Scientist: The target is bacterial Dnd system-associated protein 4.

Target sequence: MVRRRIRRPKKYDELYKELTDQDEYGIFETYKDVFMNAGILGYLHGEREEFNNAEQMNWSVFNLDTDEAVINMVVYGSEGDDQLLNNDDDNFSKKMTVFEEYAANGVNLLYDEVFKDRKSTSINNYQELIMSYQNEKKESTTSVKDIKDLYFY

Starting minibinder sequence: MSILEKLFSSEGSPLLDSLFKFLSEVFGFDEEGREEFVETLEESDSEEAQAVVEALASEISGEETEDDKEINERFIRTAVAEGYIKWLEKTIQR

Backbone model:
Amino acid sequence: MVRRRIRRPKKYDELYKELTDQDEYGIFETYKDVFMNAGILGYLHGEREEFNNAEQMNWSVFNLDTDEAVINMVVYGSEGDDQLLNNDDDNFSKKMTVFEEYAANGVNLLYDEVFKDRKSTSINNYQELIMSYQNEKKESTTSVKDIKDLYFY
Amino acid sequence: MSILEKLFSSEGSPLLDSLFKFLSEVFGFDEEGREEFVETLEESDSEEAQAVVEALASEISGEETEDDKEINERFIRTAVAEGYIKWLEKTIQR
């Protein structure tokens, strides 16, 4: 079954180009990787951004065992409605709209963090972003963290 | 019927399928790891862990309350944060 294509805002196309331009301090290999990271970051900050004019990506570039699992987690965490995760075209379109809008906002946040201060420090900037989440994680007691610690030490 | 049996009998649940695929990717679970995850939750003395198990079971039965939705939302948010750390680390390995 051919799915509808996945949208990203046309106005942010340059951010995708810069984040993937590895010759000029971009740190991502593909637009799909940027999209996935942007969607997660947008969700964690709790903001969606509606948009009309879009560039498109084929659903076929997404990994159904990993990328879709993440999208489903974000959409369920956001909407609290597991029916959006159903395999029909209407629910697929609704869930992807949710994730697309998180990614629309999140790509700005991602760009600003990766390229804050100077582009040439992009790797260090990204490491700081990781450390900010690691610190938040250490102060939180959750069932996921407790199980991770038991299973992996 | 135990909560563990309810969770395993929910084959075809898009939520549980996505959750276990996600946990498999993030934490490196194999099929046995999934069973250990559920057992660890059920055997935990943690009120938070027990609340998560009950909230997931209620979602599957279609009887989810607003409190259950908040518990599930918080659990999922934590799990997504863990997965994001993995994606960030993967990017740096270049």
């Amino acid at each position: 079954m051919v799915r509808r294509r996945i949208r990203r805002p046309k106005k942010y196309d340059e951010l995708y180009k810069e984040l993937t331009d590895q010759d000029e301090y971009g740190i991502f290999e593909t637009y799909k990787d940027v999209f996935m990271n942007a969607g997660i970051l947008g969700y964690l900050h709790g903001e969606r951004e509606e948009f009309n004019n879009a560039e498109q990506m084929n659903w076929s570039v997404f990994n159904l065992d990993t990328d879709e699992a993440v999208i489903n987690m974000v959409v369920y965490g956001s909407e609290g409605d597991d029916q959006l995760l159903n395999n029909d075209d209407d629910n697929f379109s609704k869930k992807m709209t949710v994730f697309e809008e998180y990614a629309a906002n999140g790509v700005n946040l991602l760009y600003d963090e990766v390229f804050k201060d100077r582009k040439s420090t992009s790797i260090n900037n990204y490491q700081e972003l990781i450390m900010s989440y690691q610190n938040e994680k250490k102060e939180s007691t959750t069932s996921v963290k407790d199980i991770k610690d038991l299973y992996f030490y | 019927m135990s909560i563990l049996e309810k969770l395993f009998s929910s084959e075809g649940s898009p939520l549980l399928d996505s959750l276990f695929k996600f946990l498999s990717e993030v934490f490196g679970f194999d099929e046995e790891g999934r069973e250990e995850f559920v057992e660890t939750l059920e055997e935990s003395d943690s009120e938070e862990a027990q609340a998560v198990v009950e909230a997931l079971a209620s979602e599957i039965s279609g009887e989810e309350t607003e409190d259950d939705k908040e518990i599930n939302e918080r659990f999922i948010r934590t799990a997504v944060a863990e997965g994001y750390i993995k994606w960030l680390e993967k990017t740096i390995q270049r």

Every effect on binding discussed here, like every structure, comes from computation rather than experiment.

What does Phe22→Leu/Phe75→Trp do to the binder?

Colleague: It is expected to reduce affinity. Phe22 rests against the target's Val70 and Met73, whereas the smaller leucine only grazes Ala69 and Val70. Trp75 simply keeps the contact with target Val144. Lost hydrophobic packing at 22 is a plausible cause, though the edits aren't separated. The starting design stays.

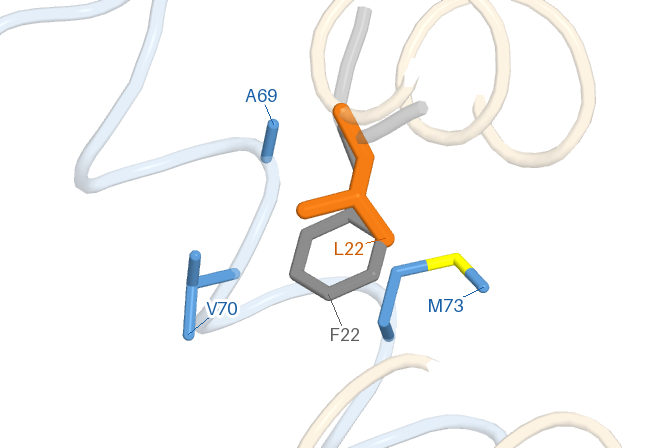
Phe22→Leu beside target Ala69, Val70 and Met73, with the old side chain gray, the new one orange and target residues blue. Only one of the repeated predictions is pictured each time, with dashes for its possible hydrogen bonds; the discussion ignores those that don't recur across predictions.

Scientist: What about Phe29→Trp/Glu82→Phe?

Colleague: Predicted affinity decreases sharply, and the binder can no longer be placed reliably. Phe29 was skimming target Tyr151, and Glu82 lay against target Lys137. Both replacements are bulkier and might crowd the interface, but neither can be singled out.

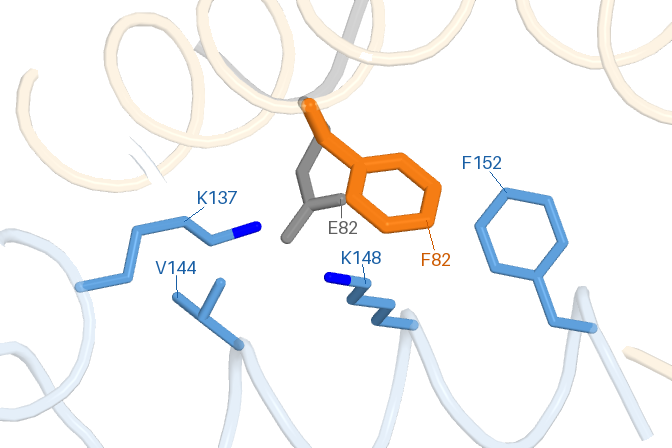
Glu82→Phe with target Lys137, Val144, Lys148 and Phe152.

Scientist: And Thr40→Val/Glu89→Asp?

Colleague: That is predicted to be neutral, so it isn't kept. Valine retains threonine's contact with target Leu150 and adds Tyr151. Glu89 only brushes the target's Ile130 and Gln134, so shortening it probably costs little.

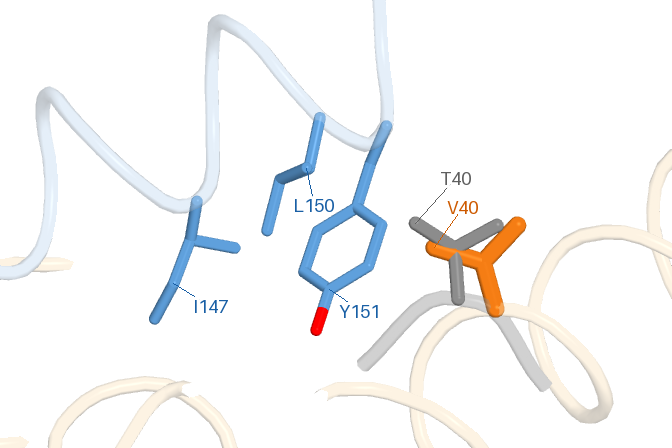
Thr40→Val with target Ile147, Leu150 and Tyr151.

Scientist: How does Val80→Asp fare on its own?

Colleague: It scores far below the starting design, with no dependable binding arrangement. Val80, on the binder's fifth helix, nestles among the target's Tyr43, Met73 and Val74. Aspartate would likely have to shed its water there with no opposite charge to compensate.

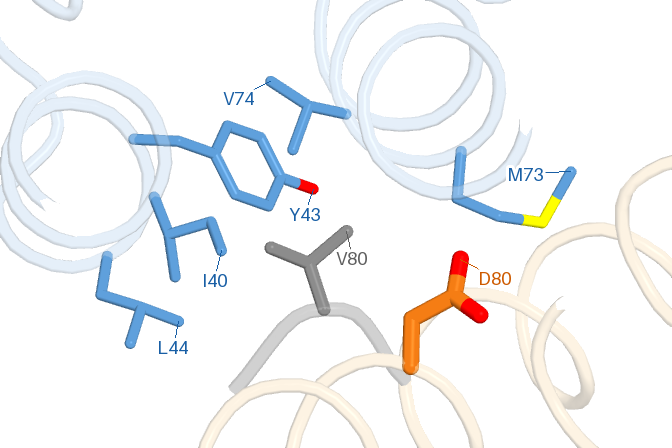
Val80→Asp among target Ile40, Tyr43, Leu44, Met73 and Val74.

Scientist: What happens with Leu19→Gln/Glu73→Tyr?

Colleague: The pair is predicted to be strongly deleterious, and the complex becomes uncertain. Leu19 leans on target Met73, while the binder's Glu73 lies at the fringe of target Tyr43 and Gly77. A polar group in a greasy spot or a large ring in a tight one could be responsible.

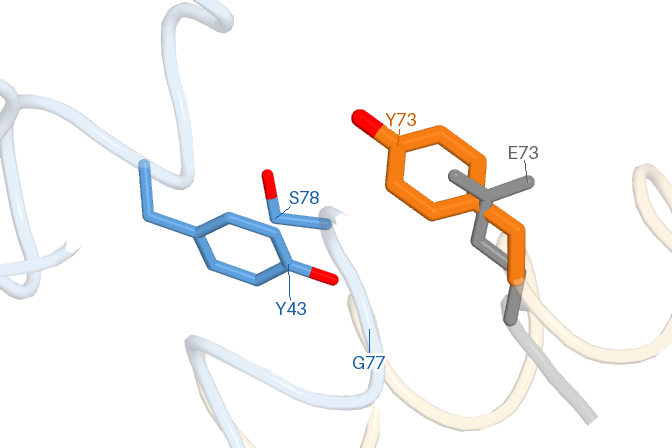
Glu73→Tyr, with the mutant overlaid on the earlier design's pose, near target Tyr43, Gly77 and Ser78.

Scientist: What does Gly33→Glu do?

Colleague: It is expected to enhance affinity. Glycine, in the binder's third helix, hardly reaches target Tyr151, whereas glutamate lies against Phe152. Elsewhere, the binder's Glu25 gains a hydrogen bond to target Thr66, though Phe27 loses touch with target Phe152. The benefit may come from these rearrangements or from a steadier helix. This becomes the best design so far.

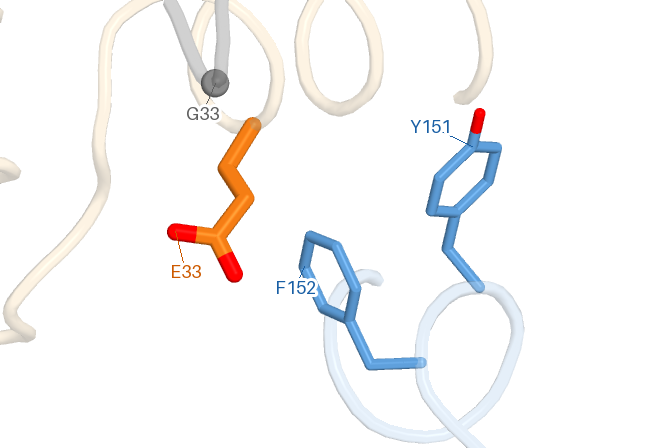
Gly33→Glu beside target Tyr151 and Phe152.

Scientist: On that background, what about Ile76→Val/Tyr84→Trp?

Colleague: Predicted affinity increases greatly, and both edits are carried forward. Valine keeps isoleucine's contacts with the target's Met73 and Tyr76. Tryptophan, like tyrosine, hydrogen-bonds to target Asn37 and touches Ile40 and Leu41, but it trades Tyr133 and a backbone hydrogen bond for Leu44, Leu129 and Ile130. The binder's Trp87 also gains a hydrogen bond to target Asp67. The larger ring appears to fill a hydrophobic pocket better, although this mutant doesn't isolate it.

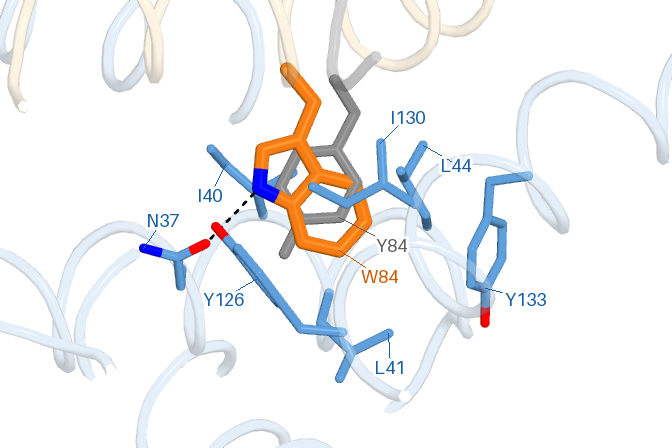
Tyr84→Trp among target Asn37, Ile40, Leu41, Leu44, Tyr126, Ile130 and Tyr133.

Scientist: And Arg77→Thr?

Colleague: It scores below the best design so far. Arginine stretches across the target's Tyr43 and Leu44, hydrogen-bonds to the Leu44 backbone and forms a salt bridge with Glu136. Threonine engages only Tyr43, albeit with a hydrogen bond. Reach and positive charge both seem useful, so arginine stays.

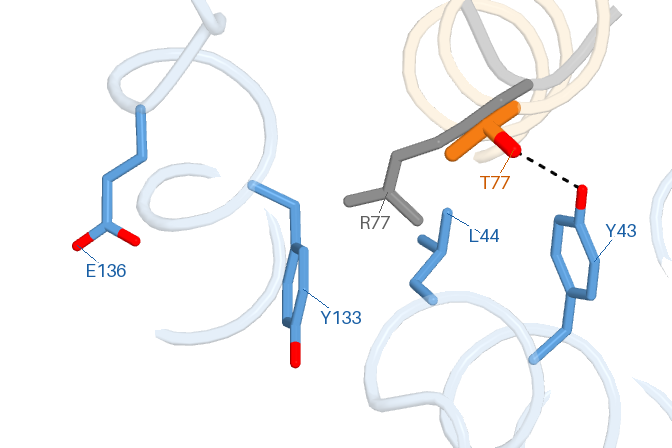
Arg77→Thr with target Tyr43, Leu44, Tyr133 and Glu136.

Scientist: What comes of Leu15→Tyr/Leu19→Met?

Colleague: Predicted affinity is essentially unchanged. In the binder's second helix, Tyr15 keeps the contact with target Tyr76 and adds Met73, which Met19 touches just as leucine did. The patch apparently accepts other largely nonpolar side chains without rewarding them, and both leucines remain.

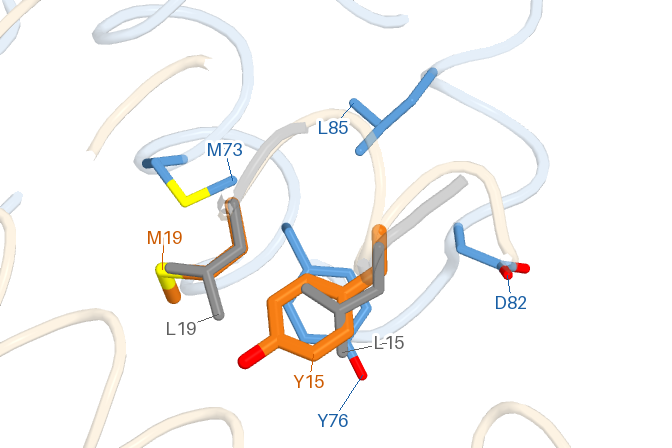
Leu15→Tyr/Leu19→Met with target Met73, Tyr76, Asp82 and Leu85.

Scientist: How about Phe37→Met/Glu82→Ile?

Colleague: The mutant scores level with the best design so far and isn't adopted. Met37 holds on to target Tyr151 but loses Phe152. Ile82 gives up glutamate's salt bridge to target Lys148, while still touching that residue and Phe152 and adding Ile147. The extra packing may offset the losses.

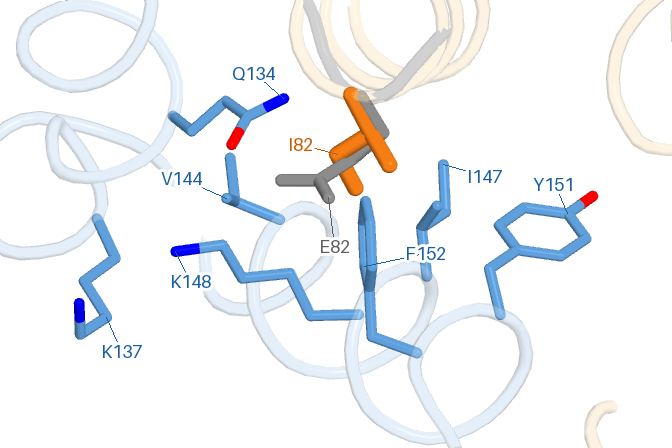
Glu82→Ile with target Gln134, Lys137, Val144, Ile147, Lys148, Tyr151 and Phe152.

Scientist: What is the effect of Pro14→Ala/Glu59→Ile?

Colleague: It is predicted to be deleterious. The binder's position 14 switches from target Asp82 to Leu85. Glu59 sits near the like-charged Asp82, so removing its charge might seem helpful, but isoleucine makes only glancing contact with that residue and target Tyr76. The binder's Trp87 also loses its hydrogen bond to target Asp67. Neither edit is kept.

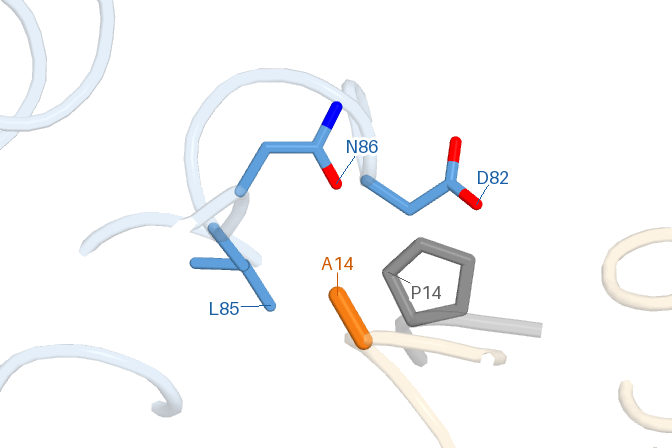
Pro14→Ala near target Asp82, Leu85 and Asn86.

Scientist: And Thr78→Leu/Trp84→Phe?

Colleague: Predicted affinity decreases. Leu78 gains a contact with target Val144, but Phe84 cannot hydrogen-bond to target Asn37 and exchanges Leu129 and Ile130 for Tyr133. The binder shifts, and its Arg77 loses the salt bridge to target Glu136. That fits a preference for tryptophan, which stays, though Leu78 may contribute.

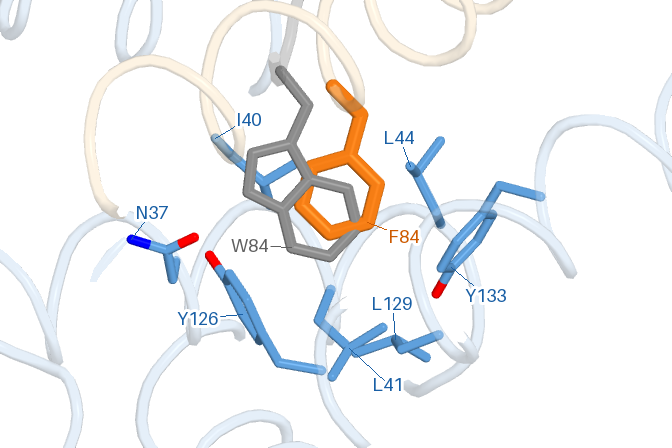
Trp84→Phe among target Asn37, Ile40, Leu41, Leu44, Tyr126, Leu129 and Tyr133.

Scientist: What about Glu33→Phe/Glu36→Leu?

Colleague: This pair is expected to reduce affinity, so both glutamates remain. Glu33 now has no consistent partner, and Glu36 only skims target Tyr151. Phe33 reaches target Ile147 and Leu36 settles against Tyr151, so the local contacts don't explain the decline. Farther away, the binder's Lys90 loses contact with target Thr66.

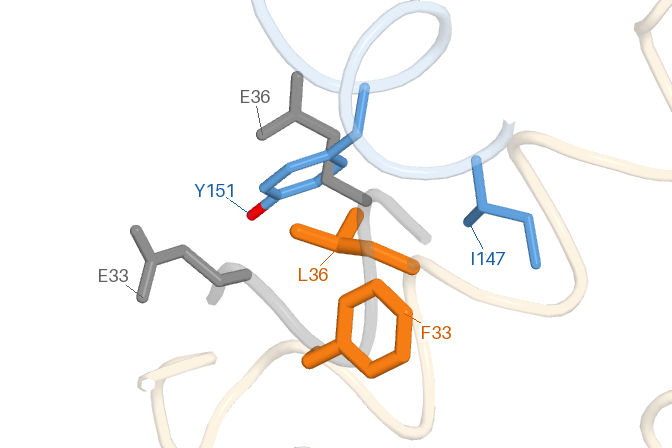
Glu33→Phe/Glu36→Leu beside target Ile147 and Tyr151.

Scientist: How does Glu73→Ser/Ala79→Leu do?

Colleague: It is predicted to be beneficial and becomes the best design so far. Serine sits against target Gly77, whereas glutamate touched Gly80. Leu79 has no lasting target contact, and alanine only brushed target Phe152. A small residue may suit this glycine-rich surface, consistent with the poor showing of the Tyr73 mutant, or leucine may support the binder's own fold. The contacts don't decide it.

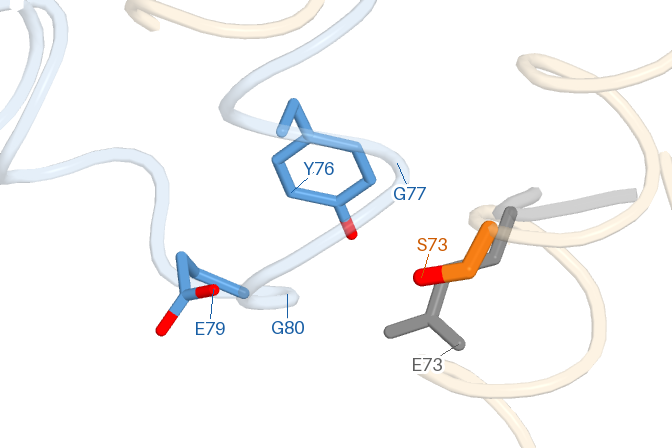
Glu73→Ser near target Tyr76, Gly77, Glu79 and Gly80.

Scientist: From there, what does Glu33→Met/Thr40→Val do?

Colleague: It scores below the best design so far and is dropped. Met33 lies against target Tyr151, which glutamate only grazed, and Val40 reaches target Ile147, where threonine had no steady partner. Again, added hydrophobic contact from the binder's third helix comes with a decline it doesn't explain, and again Lys90 parts from target Thr66.

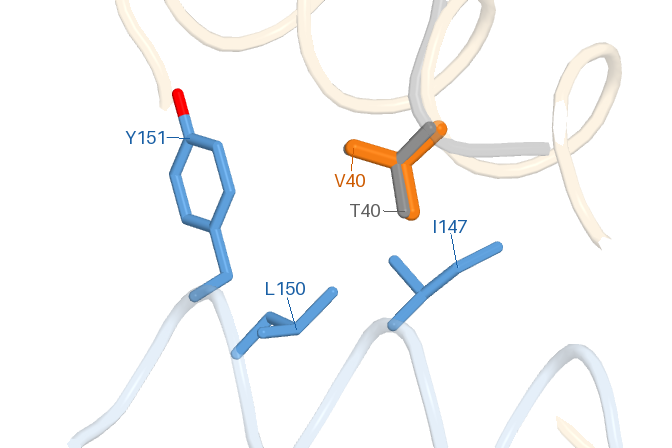
Thr40→Val with target Ile147, Leu150 and Tyr151.

Scientist: And Leu15→Tyr/Glu82→Asn?

Colleague: No real change in affinity is expected, and the design stays as it is. Tyr15 again adds target Met73 to its contact with Tyr76. Asn82 loses the salt bridge to target Lys148 and only brushes that residue and Gln134. Together with the isoleucine result, this suggests the bridge is dispensable.

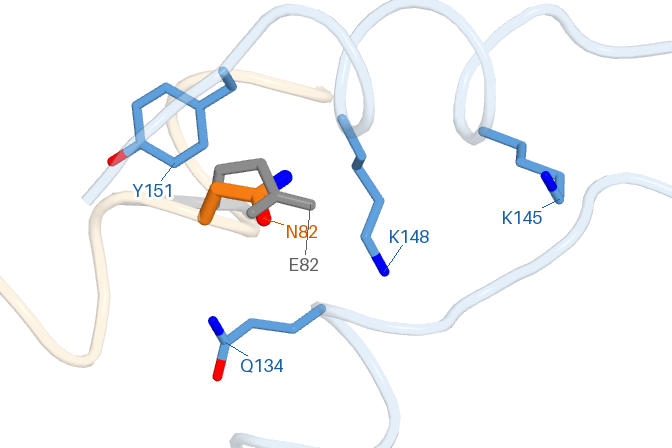
Glu82→Asn with target Gln134, Lys145, Lys148 and Tyr151.

Scientist: What about Glu59→Met alone?

Colleague: Predicted affinity decreases. In this design Glu59, on the binder's fourth helix, touches and hydrogen-bonds to target Tyr76, while methionine scarcely reaches it. The binder's Trp87 also loses its hydrogen bond to target Asp67, as in the Ile59 mutant. Glutamate may help seat the binder despite the nearby target Asp82, and it is retained.

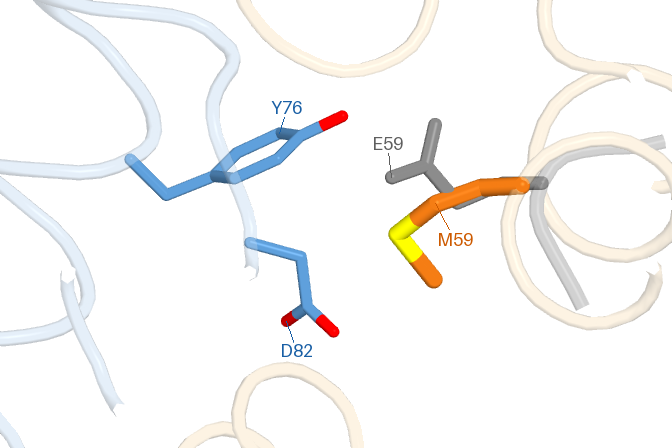
Glu59→Met beside target Tyr76 and Asp82.

Scientist: How does Thr40→Ser/Ile85→Gln compare?

Colleague: It is predicted to be neutral and isn't kept. Neither threonine nor serine at 40 engages the target consistently. Ile85 rests on target Ile130, whereas glutamine only skims Ile130 and Gln134, which suggests this packing matters little.

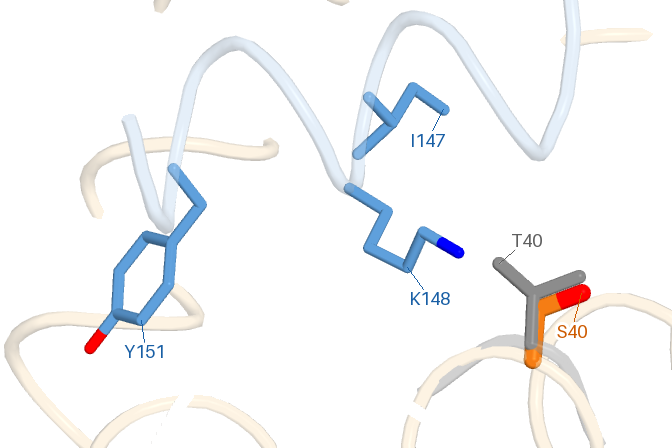
Thr40→Ser near target Ile147, Lys148 and Tyr151.

Scientist: So which design is best overall?

Colleague: The one carrying Gly33→Glu/Glu73→Ser/Ile76→Val/Ala79→Leu/Tyr84→Trp. It scores far above the starting design, and its interface is predicted with confidence.

Its sequence is: MSILEKLFSSEGSPLLDSLFKFLSEVFGFDEEEREEFVETLEESDSEEAQAVVEALASEISGEETEDDKEINSRFVRTLVAEGWIKWLEKTIQR

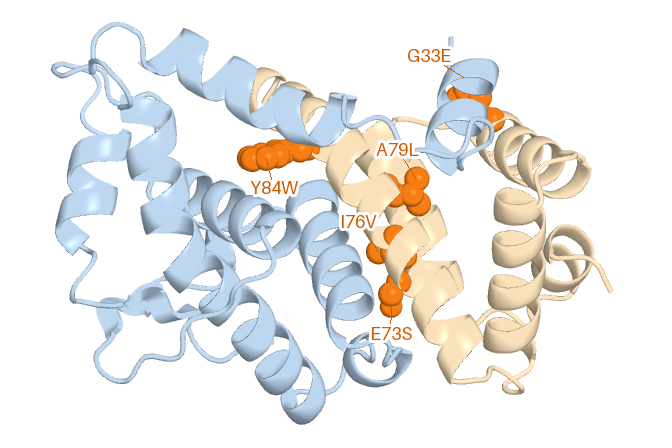
The whole final complex, with the target pale blue, the binder pale orange and side chains that differ from the start shown as orange spheres.

Scientist: What does this target want from a binder?

Colleague: The predictions favor an interface carried by the binder's fifth helix. Position 80 wants a nonpolar side chain such as valine against the target's Tyr43, Met73 and Val74. Position 84 appears best served by tryptophan, which hydrogen-bonds to target Asn37 and fills the pocket formed by Ile40, Leu41, Leu44, Leu129 and Ile130. Position 77 favors a long arginine across target Tyr43 and Leu44. Valine at 76, serine at 73 and leucine at 79 belong to favorable pairs, though their separate contributions are unknown.

Around that helix, the predictions favor glutamate at 59 beside target Tyr76, glutamate at 33, and probably phenylalanine at 22 against target Val70 and Met73. The binder's positions 15, 40, 85 and 89 look more forgiving, and 82 tolerates isoleucine or asparagine.

Above all, they argue against burying an acid at 80. They also disfavor shortening Arg77, making 33 or 59 hydrophobic, and the pairs Phe29→Trp/Glu82→Phe and Leu19→Gln/Glu73→Tyr. Extra hydrophobic contact around target Ile147 and Tyr151 is not, in itself, expected to strengthen binding.